The target is a bacterial protein containing a phosphoribosyltransferase domain. The site combines helices, strands and loops, with exposed hydrophobic side chains among charged ones, and the binder is a nanobody.

Target sequence: MNNLFQHKKFTLHSVGVSNFKIECDAITEEDYKTLAKIISKKYKFKEVYGVPRGGVPFENALKEFKSNDNNNLLIVDDVLTTGNSMQEAKIKFQDKQYDNVFGVVVFSRGDSPNWIKCVFQLDKFFRENV

Starting binder: QVQLVESGGGSVQAGGSLRLSCVASGDFSDKYIVGWFRQAPGKEREGVAALIIRFGVTYYADSVKGRFTVSLDNAKNTVYLQMNSLKPEDTALYYCAAAELEFSLEGYRDTWKYWGQGTQVTVSA

Predicted structure:
Amino acid sequence: MNNLFQHKKFTLHSVGVSNFKIECDAITEEDYKTLAKIISKKYKFKEVYGVPRGGVPFENALKEFKSNDNNNLLIVDDVLTTGNSMQEAKIKFQDKQYDNVFGVVVFSRGDSPNWIKCVFQLDKFFRENV
Amino acid sequence: QVQLVESGGGSVQAGGSLRLSCVASGDFSDKYIVGWFRQAPGKEREGVAALIIRFGVTYYADSVKGRFTVSLDNAKNTVYLQMNSLKPEDTALYYCAAAELEFSLEGYRDTWKYWGQGTQVTVSA
């Protein structure tokens, strides 16, 4: 594990019934740009909001894909834990009356609200078939 | 494009420790996820531990959490499974496997494409 973790110490947290660890800087700017391209092919959004602080690099990569031909909000974060921060963000913008609110996170243990998609659902890694 | 070879299995008394090694050759890089699986006689093969190399993210089955640790030695292209506090129910043929890391909005489902031959672990009471 030493070479896979940078020289920083972080407060680690676990999700669900299994432990996992993530470093603050593990997801690079280039990774977020790749994700932003994938998301822009699936979602149209007028506005994007990254949940502070983990979601801010994700928001930055998505800004170039905003468009005015819709009234949708995209909310993003790096890790879904309880989902409270994502839900609070959704409530924060309810007065703007967006037609649709979509959520995307990079990592989740498993279960997510229907409006949130995850890139890596960790409990699915032990499935051998697709 | 990747070959995996496990080693380090053996017989040990309950409460003992073993370290399994998975040596990767070929096009091995941080674009892979590595997993450890095990199969006891008469049972289906089950996942034990996984490592997303690019992000340093680890994930463990509940049955081994706190006892097993996965790690990587980049210089040797080797993934380890450190197994502590072994129990008789840990007796199985242990496999190393690899999948290519793919980004997906469908909650991602890996296809474990590359498999080692397996190494036997036997834990006596």

Numbering runs sequentially along each chain, without an antibody scheme. Replacements are always in the binder, and the residues they touch are the target's. All structures and binding effects here are computed and would take experiments to confirm.

What happens with p.Phe103Trp and p.Tyr108Phe, both in CDR3? Phe103 rests against the target's Leu35, Val119 and Phe120, and Tyr108 against Phe120.

Result: The prediction is about level, so the starting design stays. The pose shifts: Trp103 reaches Asp31 and Thr34 but leaves Val119, while Phe108 moves to Lys124 and Phe125. Gains and losses may cancel.

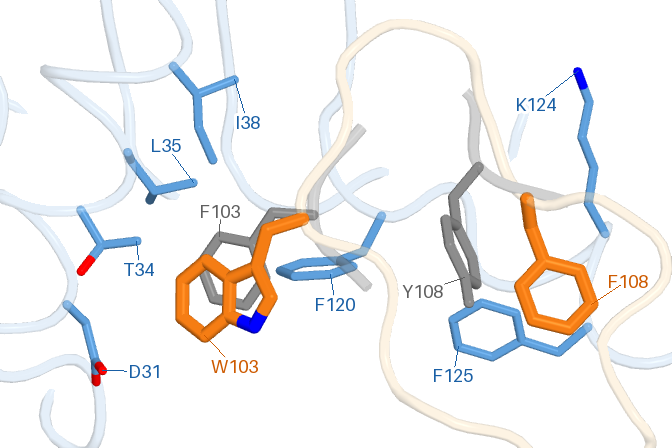
p.Phe103Trp and p.Tyr108Phe near the target's Leu35, Phe120 and Phe125, with old side chains gray, new ones orange and target residues blue. In every panel, a dashed line is a polar contact in that particular model; the text counts only contacts that most of the models share.

How do p.Phe55Leu and p.Leu105Ile fare? Phe55, in CDR2, touches Ala26, Ile27, Asp31, Phe107 and Phe120; Leu105, in CDR3, touches Ile38, Ile39 and Lys42.

Result: The pair ranks far worse, with no reliable binding arrangement. Both sites remain hydrophobic, so size or shape may matter.

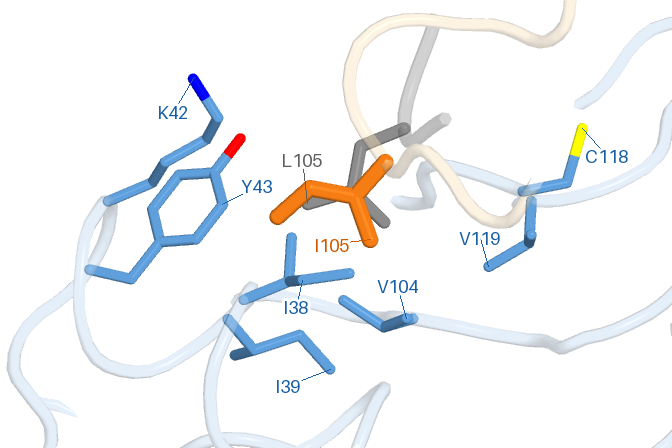
p.Leu105Ile beside the target's Ile38, Ile39 and Lys42.

What follows from p.Gly56Ile and p.Tyr59Arg in CDR2? Gly56 has no lasting contact, while Tyr59 lies against Leu122, Asp123 and Phe126.

Result: This step comes out behind in the prediction. Ile56 finds Phe10, and Arg59 touches Phe20 and Phe126 but neither Leu122 nor Asp123. A flexible, charged chain probably covers this patch less well than a ring.

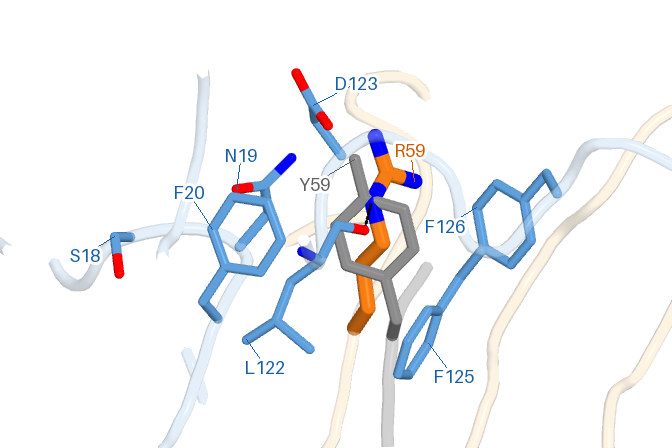
p.Tyr59Arg near the target's Phe20, Leu122 and Phe126.

Where do p.Gly107Val and p.Tyr108Leu lead? The binder's Gly107 forms a backbone-to-backbone hydrogen bond with Cys118, and Tyr108 touches Phe120.

Result: They bring a predicted loss. Neither new residue holds a contact, perhaps because the loop needs glycine's backbone freedom or the neighboring ring.

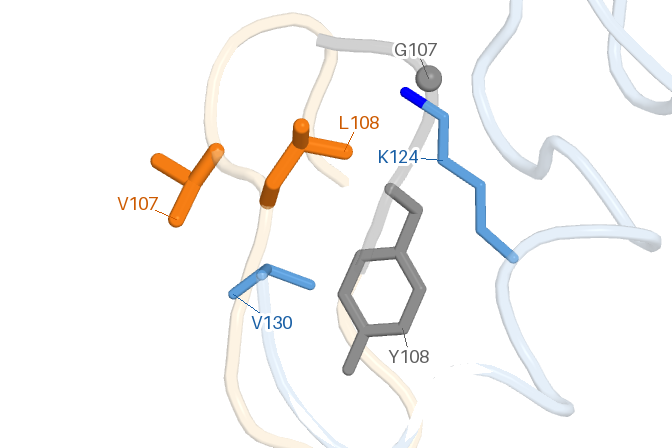
p.Gly107Val and p.Tyr108Leu with the target's Lys124 and Val130.

What about p.Val57Met with p.Gly107Trp? Val57 meets the target's Phe107 and Leu122, while Gly107 makes the bond to Cys118.

Result: The design falls far behind in the prediction and cannot be placed with confidence. Either larger side chain could crowd the interface.

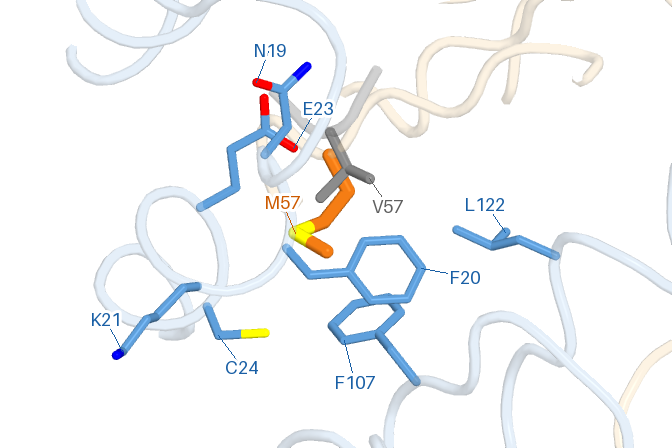
p.Val57Met near the target's Phe107 and Leu122.

How does p.Ile33Val do alongside p.Phe103Trp? Ile33, in CDR1, only grazes Phe125, and Phe103 contacts Leu35, Val119 and Phe120.

Result: The pair ranks better and becomes the running best. In a shifted pose, Val33 settles against Phe125, and Trp103 spans Asp31, Thr34, Leu35, Ile38 and Phe120. The larger ring plausibly covers more of the helix, but it brought no gain when paired with p.Tyr108Phe, so neither replacement earns sole credit.

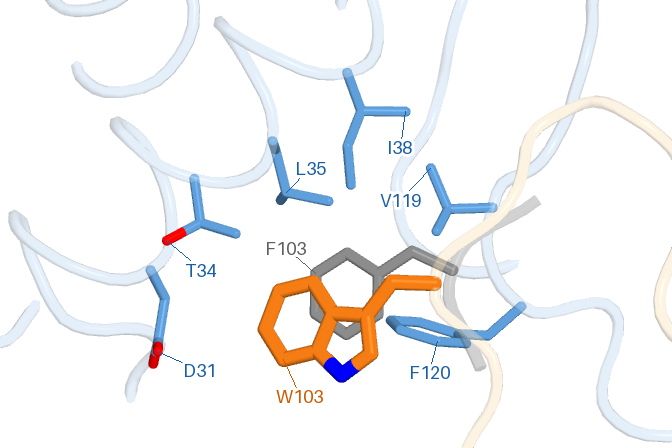
p.Phe103Trp beside the target's Thr34, Leu35, Ile38 and Phe120.

What is the effect of p.Arg54Leu and p.Tyr59Leu? Arg54 forms a salt bridge with Asp31, and Tyr59 now touches Phe20, Leu122, Asp123 and Phe126.

Result: The predicted loss is large, and no dependable pose emerges. Leucine supplies neither a positive charge nor a broad aromatic face, and either absence could be responsible.

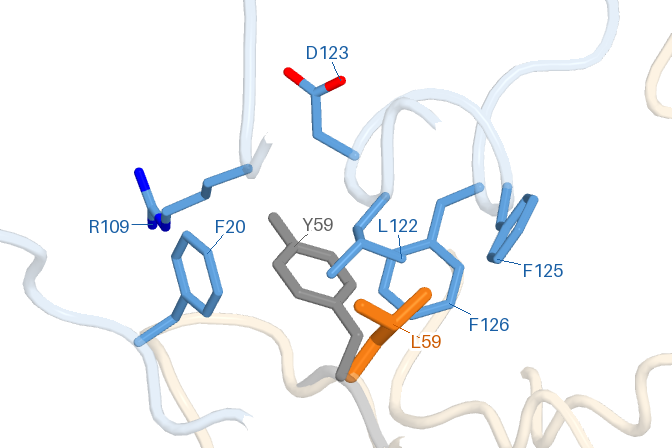
p.Tyr59Leu near the target's Phe20, Leu122 and Phe126.

How do p.Ala50Leu and p.Arg54Ser compare with the running best? Ala50 sits against Phe126, and Arg54 pairs with Asp31.

Result: They rank far worse, leaving the binder's placement uncertain. Serine cannot make the salt bridge, and leucine may be too large for its space.

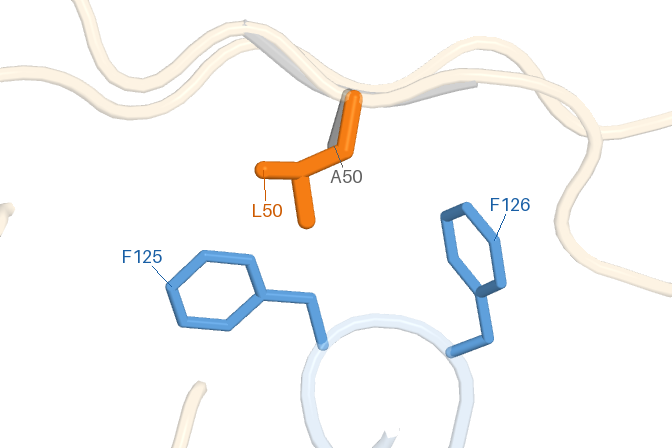
p.Ala50Leu beside the target's Phe125 and Phe126.

What comes of p.Ala50Val with p.Asp110Asn? Ala50 touches Phe126, while Asp110, in CDR3, just brushes Phe125 and Glu128.

Result: This design comes out ahead in the prediction, and both replacements carry forward in the new running best. Val50 contacts both phenylalanines, and Asn110 rests on Phe125. The binder's Ala61 also reaches Phe126, Leu101 reaches Phe125, and Tyr59 hydrogen-bonds to Arg109. Valine may fill a small gap, while asparagine may relieve repulsion from Glu128; their shares cannot be separated.

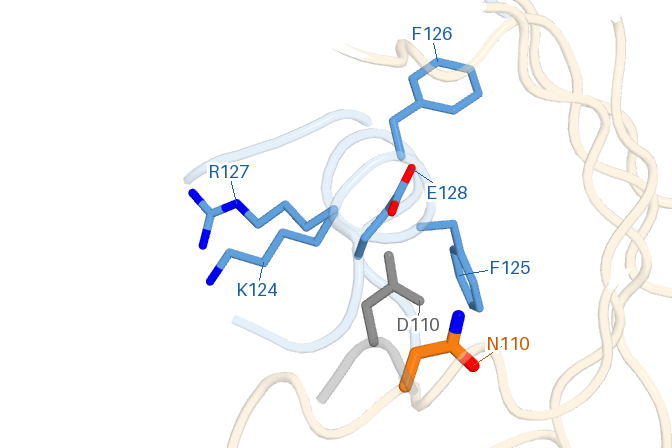
p.Asp110Asn near the target's Phe125 and Glu128.

What do p.Phe55Val and p.Thr58Gln do? Phe55 lies among Ile27, Asp31, Phe107 and Phe120, and Thr58 shares a backbone hydrogen bond with Lys21.

Result: A large predicted loss follows. Of those four partners, Val55 keeps only Phe107, and Gln58 scarcely reaches Lys21. As with the earlier leucine, a smaller side chain seems a poor substitute for the ring.

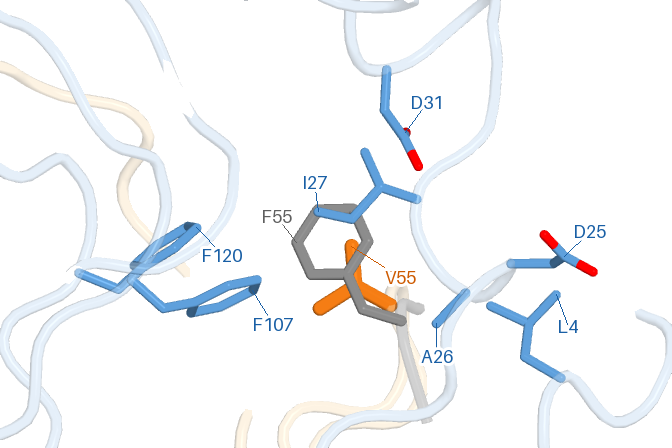
p.Phe55Val near the target's Ile27, Phe107 and Phe120.

How are p.Ile52His and p.Thr111Asn received? Ile52 leans on Phe125, and Thr111 lightly touches Asn129.

Result: They rank far worse. His52 still meets Phe125, Asn111 has no stable partner, and the binder's Tyr59 and Asp62 both lose Arg109. Polar histidine may suit this hydrophobic spot poorly, though the contacts do not explain those more distant losses.

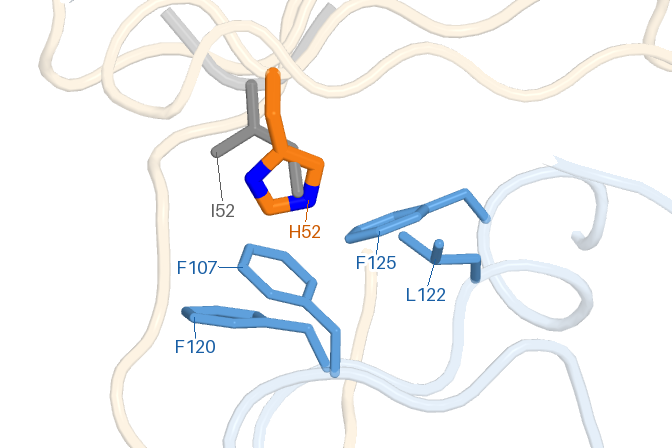
p.Ile52His beside the target's Leu122 and Phe125.

What changes with p.Asn110Ile and p.Trp112Val? Both original residues touch Phe125, and Trp112 also hydrogen-bonds to the backbone of Phe125 and Arg127.

Result: The pair lands far behind in the prediction. Both keep Phe125 and form backbone bonds to Asn129, with Ile110 also bonding to Glu128. However, tryptophan's bonds vanish, as does the salt bridge from the binder's Arg45 to Glu128, suggesting an unfavorable rearrangement of the target's tail.

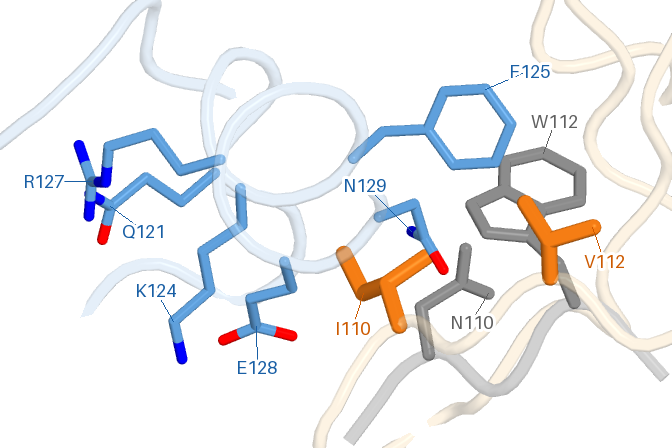
p.Asn110Ile and p.Trp112Val near the target's Phe125, Arg127, Glu128 and Asn129.

How does p.Val57Met fare with p.Trp112Phe? Val57 now touches Ile22, Phe107 and Leu122, while Trp112 holds Phe125 and the nearby backbone.

Result: This step ranks far worse. Met57 loses Ile22, and Phe112 keeps Phe125 but makes no hydrogen bonds. An aromatic ring without tryptophan's NH donor may be insufficient, although methionine could also be responsible.

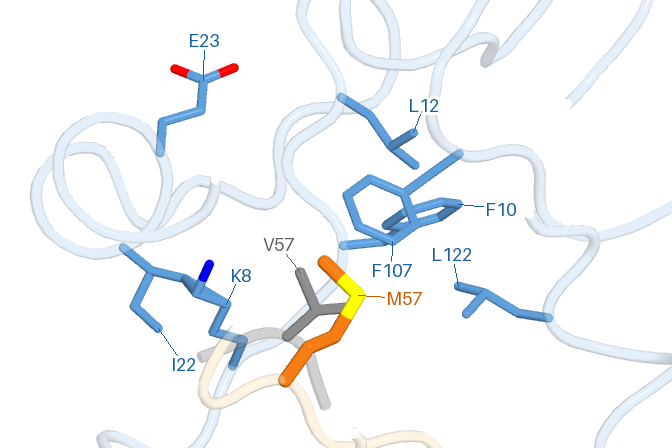
p.Val57Met among the target's Ile22, Phe107 and Leu122.

What happens with p.Arg54Ala and p.Ser104Tyr? Arg54 bridges to Asp31, and Ser104 makes only glancing contact with Cys118 and Val119.

Result: The predicted loss is large, and the pose moves. Tyr104 bonds to the Val119 backbone and touches Phe120 and Phe125, while Ala54 meets Phe5. The salt bridge is gone, and the binder's Trp103 leaves Asp31 and Thr34, which probably outweighs the additions.

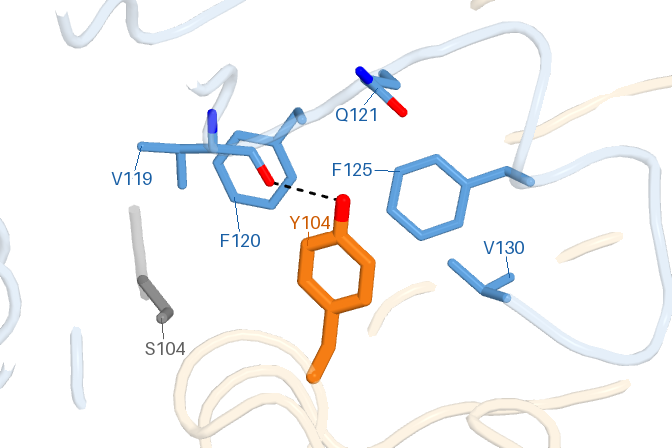
p.Ser104Tyr near the target's Val119, Phe120 and Phe125.

Where do p.Trp103Phe and p.Trp112Lys leave the design? Trp103 covers Asp31, Thr34, Leu35, Ile38 and Phe120, and Trp112 engages Phe125 and Arg127.

Result: It comes out far behind in the prediction. Phe103 gives up only Asp31, whereas Lys112 keeps no steady contact. Position 112 therefore looks the likelier cause, though it is not tested alone.

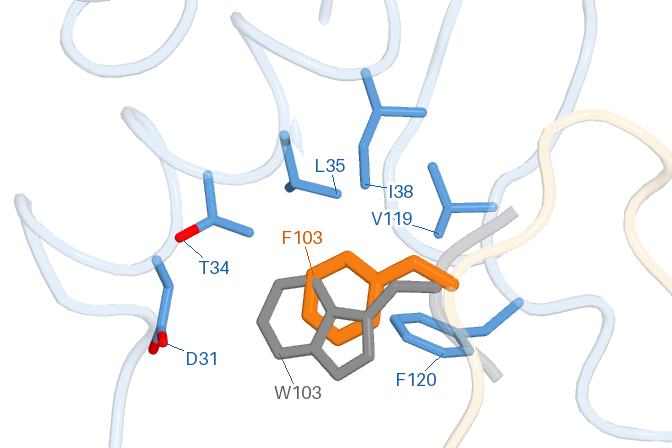
p.Trp103Phe beside the target's Asp31, Leu35, Ile38 and Phe120.

The best design overall carries p.Ile33Val, p.Ala50Val, p.Phe103Trp and p.Asp110Asn. It ranks far better than the start, and its interface is predicted with confidence.

Final binder: QVQLVESGGGSVQAGGSLRLSCVASGDFSDKYVVGWFRQAPGKEREGVAVLIIRFGVTYYADSVKGRFTVSLDNAKNTVYLQMNSLKPEDTALYYCAAAELEWSLEGYRNTWKYWGQGTQVTVSA

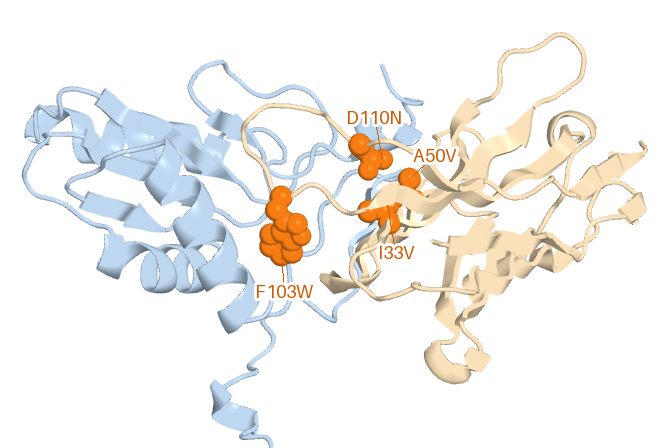
The whole final complex, with the target pale blue, the binder pale orange and side chains that differ from the start as orange spheres.

For this target, the predictions favor close, mostly hydrophobic coverage of Phe125 and Phe126: compact valines at binder positions 33 and 50, isoleucine at 52, and neutral asparagine at 110. They favor aromatic rings at binder positions 55, against Ile27, Phe107 and Phe120; 59, against Leu122 and Phe126; and 103, against the helix bearing Leu35. Tryptophan at 112 adds hydrogen bonds to the target's backbone, while the binder's Val57 and Leu105 cover neighboring hydrophobic patches. Modelled salt bridges join the binder's Arg54, Arg45, Asp62 and Glu106 to the target's Asp31, Glu128, Arg109 and Lys42, respectively.

The predictions disfavor designs that remove the binder's Arg54 or Trp112, lose the rings at 55 or 59, put methionine at 57, or add bulk at Gly107. Because replacements always come in pairs, these preferences are inferences, firmest where different pairings point the same way.